# Nanobody substitutions against Shewanella YggL

The target is the 50S ribosome-binding protein YggL from Shewanella.

Target sequence: MKLDKVTTKKRRLRKKLFLGEFQQLGMRIHCQLSCRDLDLVEQLLNDLIDMMHEYKLLICVDAGTDELNALIWPGSSYSSISDTDKQLVLNWLEQRPEVNELNDLGTLDVHHDHF

Starting nanobody, numbered sequentially rather than by an antibody scheme: QVQLVESGGGLVQAGGSLRLSCAASGSGFILLERGWYRQAPGKQRELVATITSGGILNYADSVKGRFTISRDNAKNTVYLQMNSLKPEDTAVYYCRHAYLLRGVLVRYWGQGTQVTVSS

Folding the sequences together gives this model.
């Protein structure tokens, strides 16, 4: 996408399209897992979804028995992931026995980038 | 164990055919999309073909007309029929299933099956 034209759009259009000051950034994570089957991965995912609900975060996930990738962002409109939210997520995952390695891959535009 | 299990790979001469199968075992629920991706040595993983729960098909341009994705919902199995195979189709082929788990999009990957096409 050609983002260099964002500043020429009217504020109402920027807000409608999540551009400029209305951009929403999420955190990308990768972790290595030591799960013997997908039932254990699904148990981890259910617990993670509970945590997301508790802190009003949204998520989408790409997973197998040996790894998990996720994009996490706030449920509130036009909010980007905060350092506080990042630390909560990272600490929660680091405490899981099935998580062997955890990497914060930086931020991603939730609406315009591909996860 | 609960897994996505690919089968049907192997060595085949150019112009030949293979049929890949991906069976889901265990506790999968509502499937939104099933598909096949591939990764050649030194390259990024790329989409080959997908089929949605509603039957909408999508193919990479490089395989259109040669590959056909299909499914058997009773067996929780998706297939990839690969005809007119070329050496550039050589790759590890991965099955992927997409679900909604409590409203969250989850995409599961299989372990992969090798396809090698010799000239």
């Amino acid at each position: 996408m050609k983002l260099d034209k964002v500043t020429t759009k009217k504020r109402r259009l920027r807000k409608k399209l999540f551009l400029g000051e209305f951009q929403q950034l999420g955190m990308r994570i990768h972790c290595q897992l030591s799960c013997r089957d997908l039932d254990l991965v699904e148990q981890l995912l259910n617990d993670l979804i509970d945590m997301m609900h508790e802190y009003k975060l949204l998520i989408c996930v790409d997973a197998g028995t040996d790894e998990l990738n996720a994009l996490i962002w706030p449920g509130s409109s036009y909010s980007s992931i905060s350092d506080t939210d990042k630390q909560l997520v990272l600490n929660w995952l680091e405490q899981r026995p099935e998580v062997n390695e955890l990497n914060d891959l930086g931020t991603l535009d939730v609406h315009h980038d591909h996860f | 164990q609960v897994q996505l299990v690919e089968s049907g790979g192997g060595l085949v001469q150019a112009g030949g055919s293979l049929r890949l199968s991906c069976a889901a075992s265990g506790s999968g629920f509502i499937l939104l999309e099933r598909g096949w991706y591939r990764q050649a040595p030194g390259k990024q993983r790329e989409l080959v073909a997908t089929i949605t729960s509603g039957g909408i098909l999508n193919y990479a341009d490089s395989v259109k007309g040669r590959f056909t994705i299909s499914r058997d919902n009773a067996k929780n199995t998706v297939y990839l029929q690969m005809n007119s195979l070329k050496p550039e189709d050589t790759a590890v082929y991965y099955c992927r299933h997409a679900y909604l788990l409590r409203g969250v999009l989850v995409r599961y990957w299989g372990q992969g099956t090798q396809v090698t096409v010799s000239s």

Every structure and effect described here comes from computational prediction, not from measurement.

## 1. R102H

Arg102, in the nanobody's CDR3, hydrogen-bonded to the side chain and backbone of target Asn46, rested against Ile49 and formed a salt bridge with Asp50. The predicted effect of histidine was strongly negative. The variant could not be placed reliably on the target, probably because a shorter, mostly neutral side chain cannot bridge these helix residues.

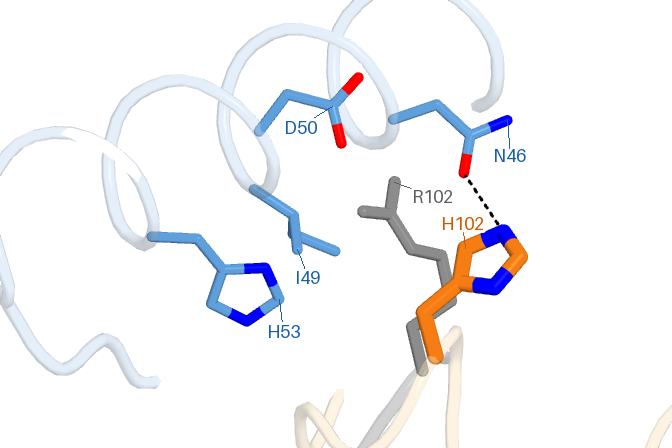
R102H is shown near target Asn46, Ile49 and Asp50, with the old side chain gray, the new one orange and target residues blue. Dashes in these pictures mark polar contacts in a single prediction; the discussion ignores those that don't recur across predictions.

## 2. Y108N

The CDR3 residue Tyr108 lay against target Leu38, Val41, Leu45 and Ala63, between helix and strand. With asparagine there, the modelled interface deteriorated. Asn108 made only a hydrogen bond to the Ala63 backbone, and its small polar amide may have been a poor match for this nonpolar patch.

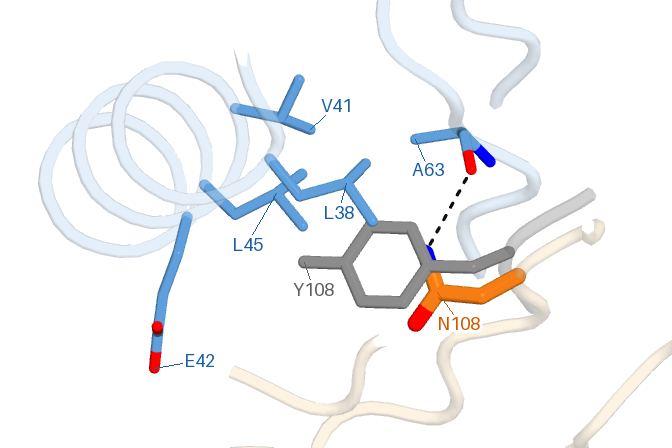
Y108N is shown with target Leu38, Val41, Leu45 and Ala63.

## 3. F29Y + L105K

Phe29 in CDR1 only grazed target Glu42, while Leu105 in CDR3 touched Cys60 and paired its backbone with Val61. The variant outperformed the starting design in silico and became the running best.

Tyr29 lay against Glu42 and hydrogen-bonded to it, and Lys105 kept the leucine's contacts. Elsewhere, binder Leu101 lost touch with target Leu45, and binder Tyr108 with target Ala63. The new hydrogen bond is a plausible cause, but neither substitution was tested alone.

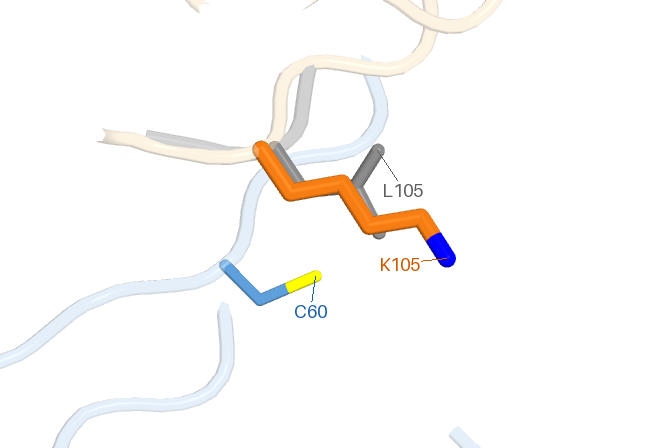
L105K is shown beside target Cys60.

## 4. R102S

Serine replaced the CDR3 arginine that engaged target Asn46, Ile49 and Asp50. The result was a large predicted loss, and no dependable binding mode emerged. Serine can hydrogen-bond, but it presumably lacked the reach and positive charge this site favors.

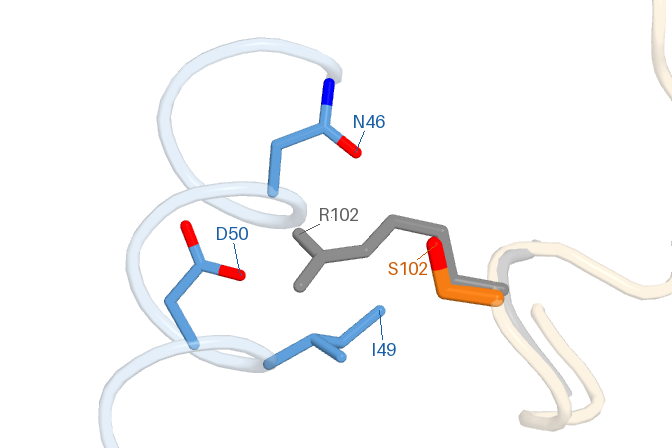
R102S is shown with target Asn46, Ile49 and Asp50.

## 5. V106R

Val106 in CDR3 made a hydrophobic contact with Leu45 on the target helix. Arginine was predicted to be severely damaging, and the nanobody's placement became uncertain. A long, charged side chain was probably hard to accommodate where a compact one had met a nonpolar surface.

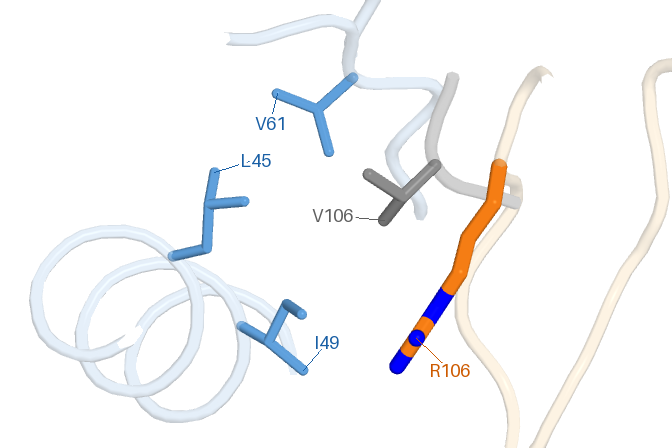
V106R is shown among target Leu45, Ile49 and Val61.

## 6. L101I + R107K

Within CDR3, Leu101 rested on target Ile49. Arg107 made backbone hydrogen bonds with Val61 and Ala63, and lay against Asp62 in a salt bridge. The modelled interface deteriorated sharply with the two substitutions.

Ile101 only brushed Asn46 and Ile49. Lys107 kept the backbone bonds but lost the salt bridge, which binder Arg96 took up. Binder Val2 also lost contact with target Leu38 and Asp39, as did binder Val106 with Leu45. Both substitutions look conservative, yet altered branching or the missing guanidinium group could have disturbed the fit, and their shares cannot be separated.

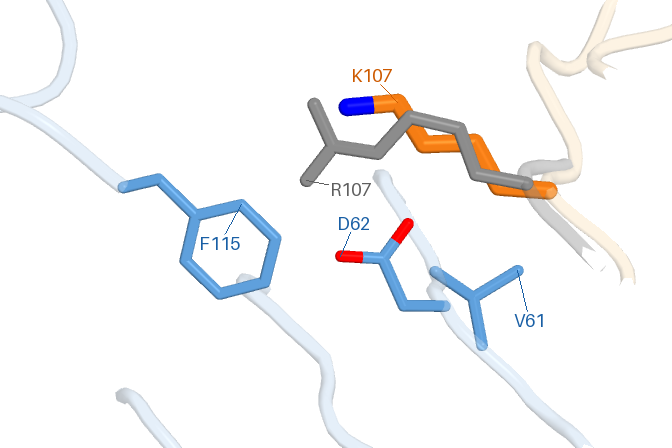
R107K is shown near target Val61, Asp62 and Phe115.

## 7. L101K

This variant changed only Leu101, the CDR3 residue resting on target Ile49. It underperformed the running best in silico.

Lys101 kept that contact and added a salt bridge to Glu42 and a hydrogen bond to Asn46. Binder Val2 and Val106 picked up contacts too, but binder Arg102 lost a hydrogen bond to Asn46, Val2 left target Leu38, and Lys105 left Cys60. The lysine may have competed with Arg102 for Asn46, so attractive new bonds need weighing against those they displace.

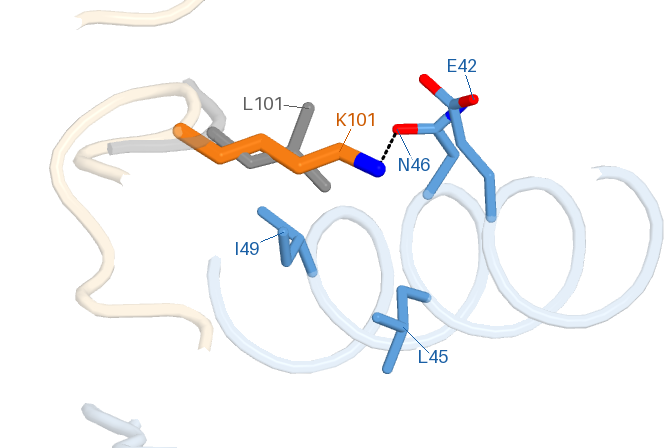
L101K is shown with target Glu42, Leu45, Asn46 and Ile49.

## 8. Y29H

Tyr29 in CDR1 touched target Glu42 and hydrogen-bonded to it. Histidine brought a predicted gain, and the variant became the running best.

His29 preserved both interactions. Binder Tyr108 now also touched and hydrogen-bonded to Glu42, while framework Trp109 settled against target Ala63. The smaller ring may have supplied a donor to the carboxylate while leaving neighbors more room.

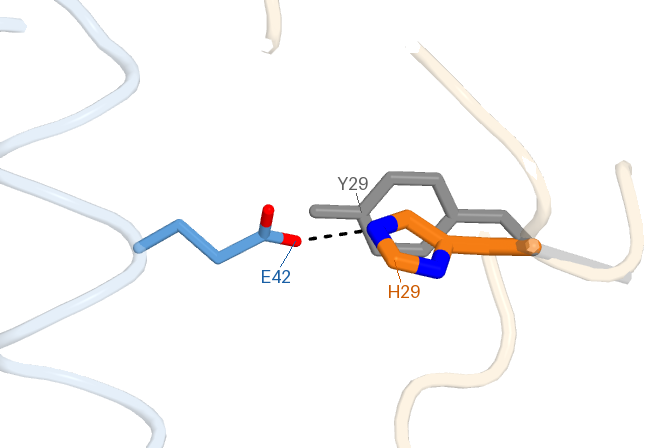
Y29H is shown beside target Glu42.

## 9. V104K + Y108N

In CDR3, Val104 sat against target Ile49 and Ile59, and Tyr108 touched Leu38, Glu42 and Leu45, with a hydrogen bond to Glu42. Together, the substitutions had a strongly negative predicted effect.

No reliable arrangement of the complex was found. Asn108 had already been unfavorable in an earlier background, and a charge beside the target's isoleucines may have added to the cost, although V104K was not tested alone.

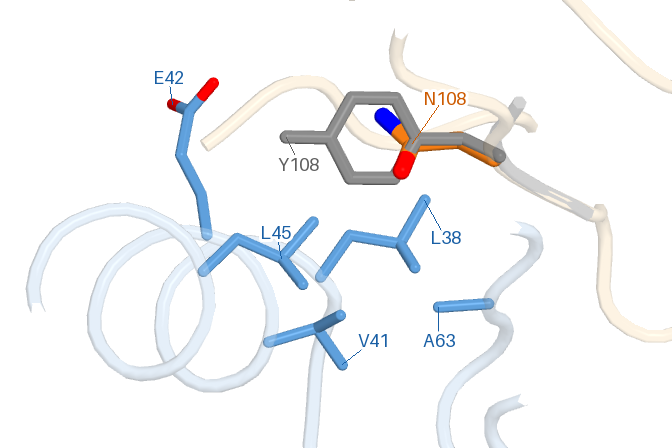
Y108N is shown near target Leu38, Glu42 and Leu45, with the variant laid onto the earlier design's pose.

## 10. Y108F

Phenylalanine removed just the hydroxyl from binder Tyr108, which hydrogen-bonded to target Glu42 and also touched Leu38 and Leu45. The substitution was predicted to be damaging.

Phe108 lost the hydrogen bond but extended its contacts to Val41 and Ala63. Binder Tyr99 and Leu101 engaged Glu42, and binder Gln1 gained a backbone hydrogen bond to Asp39. These additions do not explain the loss; perhaps a bulky ring fitted here less comfortably without a polar bond to compensate.

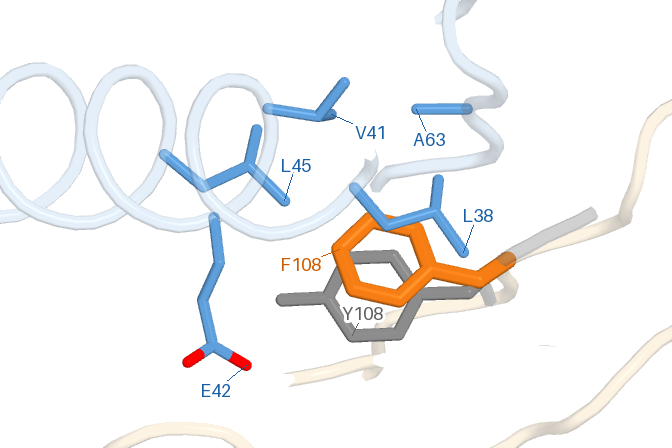
Y108F is shown with target Leu38, Val41, Glu42, Leu45 and Ala63.

## 11. R102M

Methionine offered a long, uncharged alternative to binder Arg102, the partner of target Asn46, Ile49 and Asp50. This variant badly underperformed in silico and had no convincing docked position. Length and hydrophobic surface apparently could not replace arginine's hydrogen bonds and salt bridge.

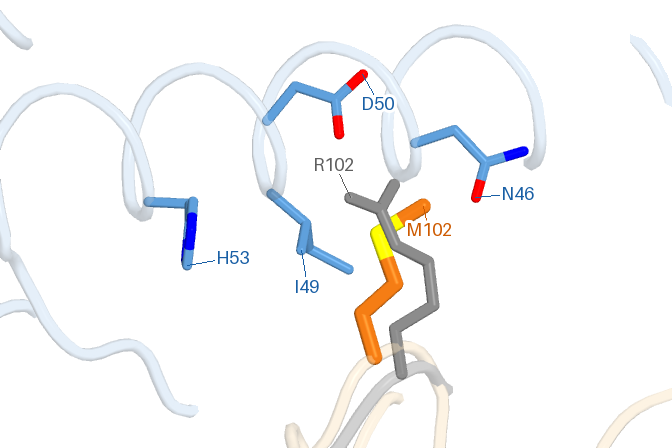
R102M is shown near target Asn46, Ile49, Asp50 and His53.

## 12. R107Y

Binder Arg107 paired its backbone with target Val61 and Ala63 and formed a salt bridge with Asp62. Tyrosine produced a large predicted loss.

Tyr107 retained the backbone pairing and still touched Asp62, but could not form the salt bridge. Binder Lys105 and Trp109 also lost side-chain contact with target Cys60 and Ala63, respectively. As with the Lys107 variant, the loss accompanied a broken salt bridge at this position, suggesting that backbone pairing alone was insufficient.

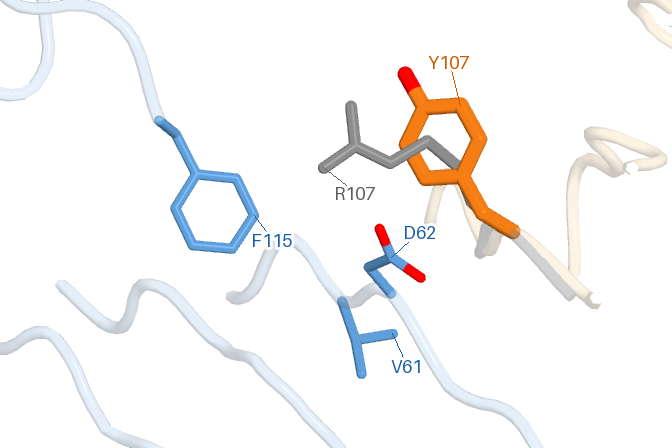
R107Y is shown near target Val61, Asp62 and Phe115.

## 13. R102T

Threonine took the place of binder Arg102, which spanned target Asn46, Ile49 and Asp50. It was predicted to be highly damaging, leaving the binding geometry unresolved. Like serine, it was probably too short, and it offered no charge to complement Asp50.

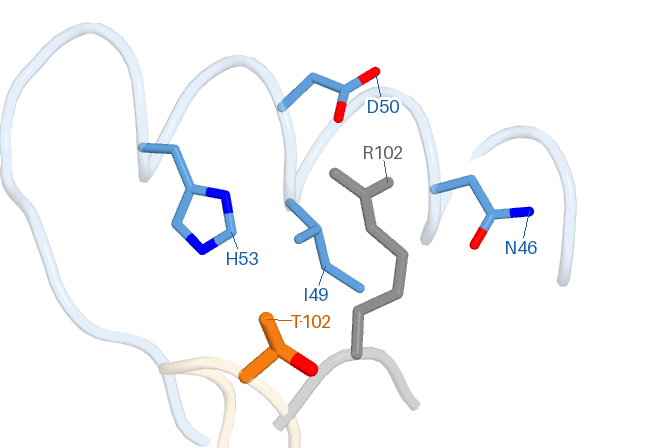
R102T is shown near target Asn46, Ile49, Asp50 and His53.

## 14. R102N + R107P

This variant replaced the CDR3 arginines that formed salt bridges with target Asp50 and Asp62, respectively. The modelled interface deteriorated drastically, and the nanobody had no well-defined placement.

Both positive charges were gone, and proline also lacks the backbone NH used in strand pairing. Other substitutions at each position had been very costly alone, so either might have sufficed here.

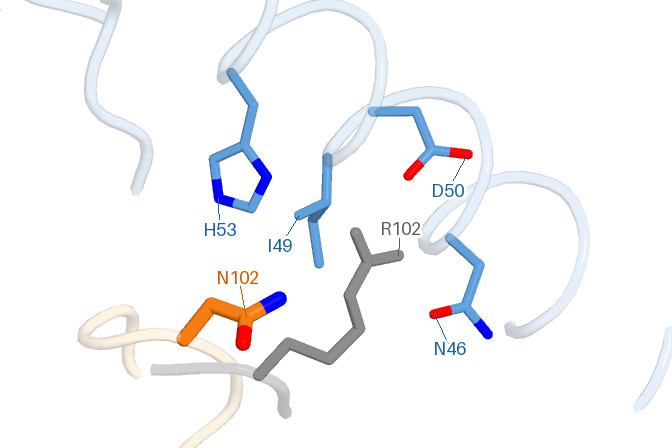
R102N is shown near target Asn46, Ile49 and Asp50, with the variant laid onto the earlier design's pose.

## 15. R96E

Arg96, at the base of CDR3, made only marginal contact with target Asp62. The predicted effect of reversing its charge was negative.

Glu96 had no persistent target contact. Binder Tyr99 and Leu101 gained contacts on the helix, but binder Tyr108 lost its hydrogen bond to Glu42, and Lys105 and Trp109 lost contacts along the target strand. Repulsion from Asp62 is a reasonable explanation, since charges act beyond touching distance.

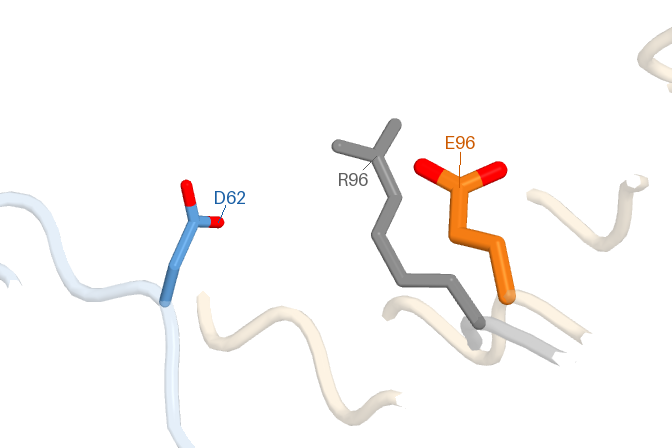
R96E is shown beside target Asp62.

## 16. Y108L

Leucine replaced binder Tyr108, which lay against target Leu38, Glu42 and Leu45 and hydrogen-bonded to Glu42. The modelled interface improved, making this variant the running best.

Leu108 touched only Ala63. Binder Tyr99 hydrogen-bonded to Glu42 and binder Leu101 reached Glu42 and Asn46, while Lys105 left target Cys60. Similar shifts had appeared in unfavorable variants, so the contacts do not fully explain the gain. Leucine may have suited the site by being nonpolar, unlike asparagine, yet less bulky than an aromatic ring.

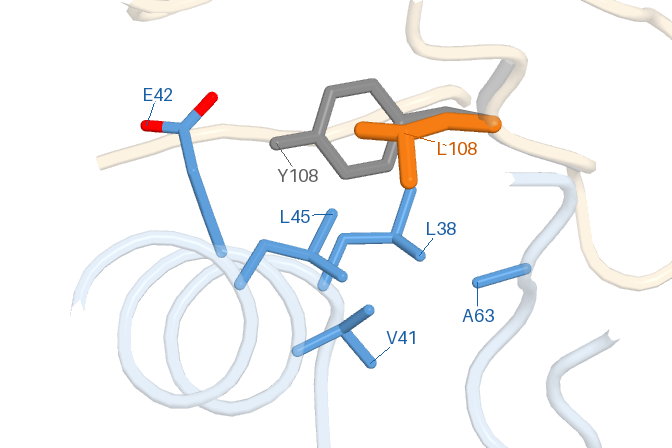
Y108L is shown with target Leu38, Val41, Glu42, Leu45 and Ala63.

## 17. V104M + L108F

Binder Val104 contacted target Ile49 and Ile59, and binder Leu108 contacted Ala63. Enlarging both side chains led to a large predicted loss.

Met104 additionally reached Leu58, and Phe108 reached Val41 and Leu45, while binder Val2 lost touch with target Glu42. The broader contact may have come with crowding. Phe108 without Met104 had already fallen short in variant 10, but methionine's own share remains uncertain.

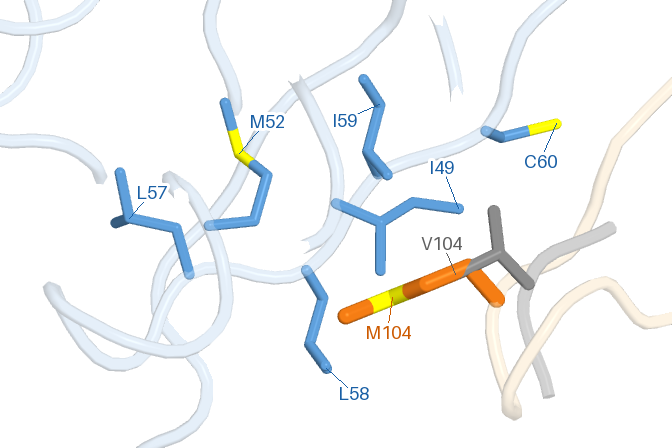
V104M is shown among target Ile49, Leu58 and Ile59.

## What the predictions favor

The best design overall was variant 16, carrying F29H, L105K and Y108L relative to the start. Its interface was confidently modelled, and its predicted gain over the starting nanobody was large.

Final sequence: QVQLVESGGGLVQAGGSLRLSCAASGSGHILLERGWYRQAPGKQRELVATITSGGILNYADSVKGRFTISRDNAKNTVYLQMNSLKPEDTAVYYCRHAYLLRGVKVRLWGQGTQVTVSS

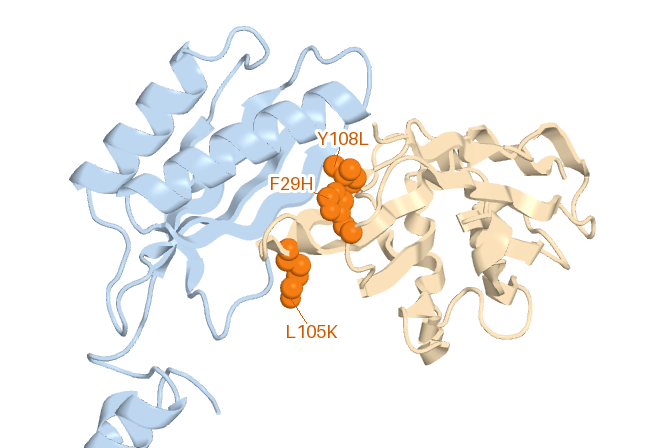
The final complex is shown with the target pale blue, the binder pale orange and the side chains that differ from the start as orange spheres.

The predictions favor a CDR3 that pairs its backbone, at positions 105, 107 and 109 (the last in the adjoining framework), with target Val61 and Ala63 while covering the neighboring helix. Arginine is preferred at binder position 102, facing Asn46 and Asp50, and at 107, facing Asp62. Every variant that replaced either suffered a large predicted loss.

Between these charged anchors, the models favor modest aliphatic side chains: binder Leu101 and Val104 against target Ile49, Val106 against Leu45, and Leu108 against Ala63. Target Glu42 appears to suit hydrogen-bond donors, supplied by binder His29 and Tyr99. The separate value of Lys105 is unknown.

The predictions argue against charged residues in the nonpolar patch, an acidic residue at binder position 96, and asparagine or phenylalanine at 108. They also discourage adding bulk simply to touch more of the target, since broader contact repeatedly accompanied a poorer modelled interface.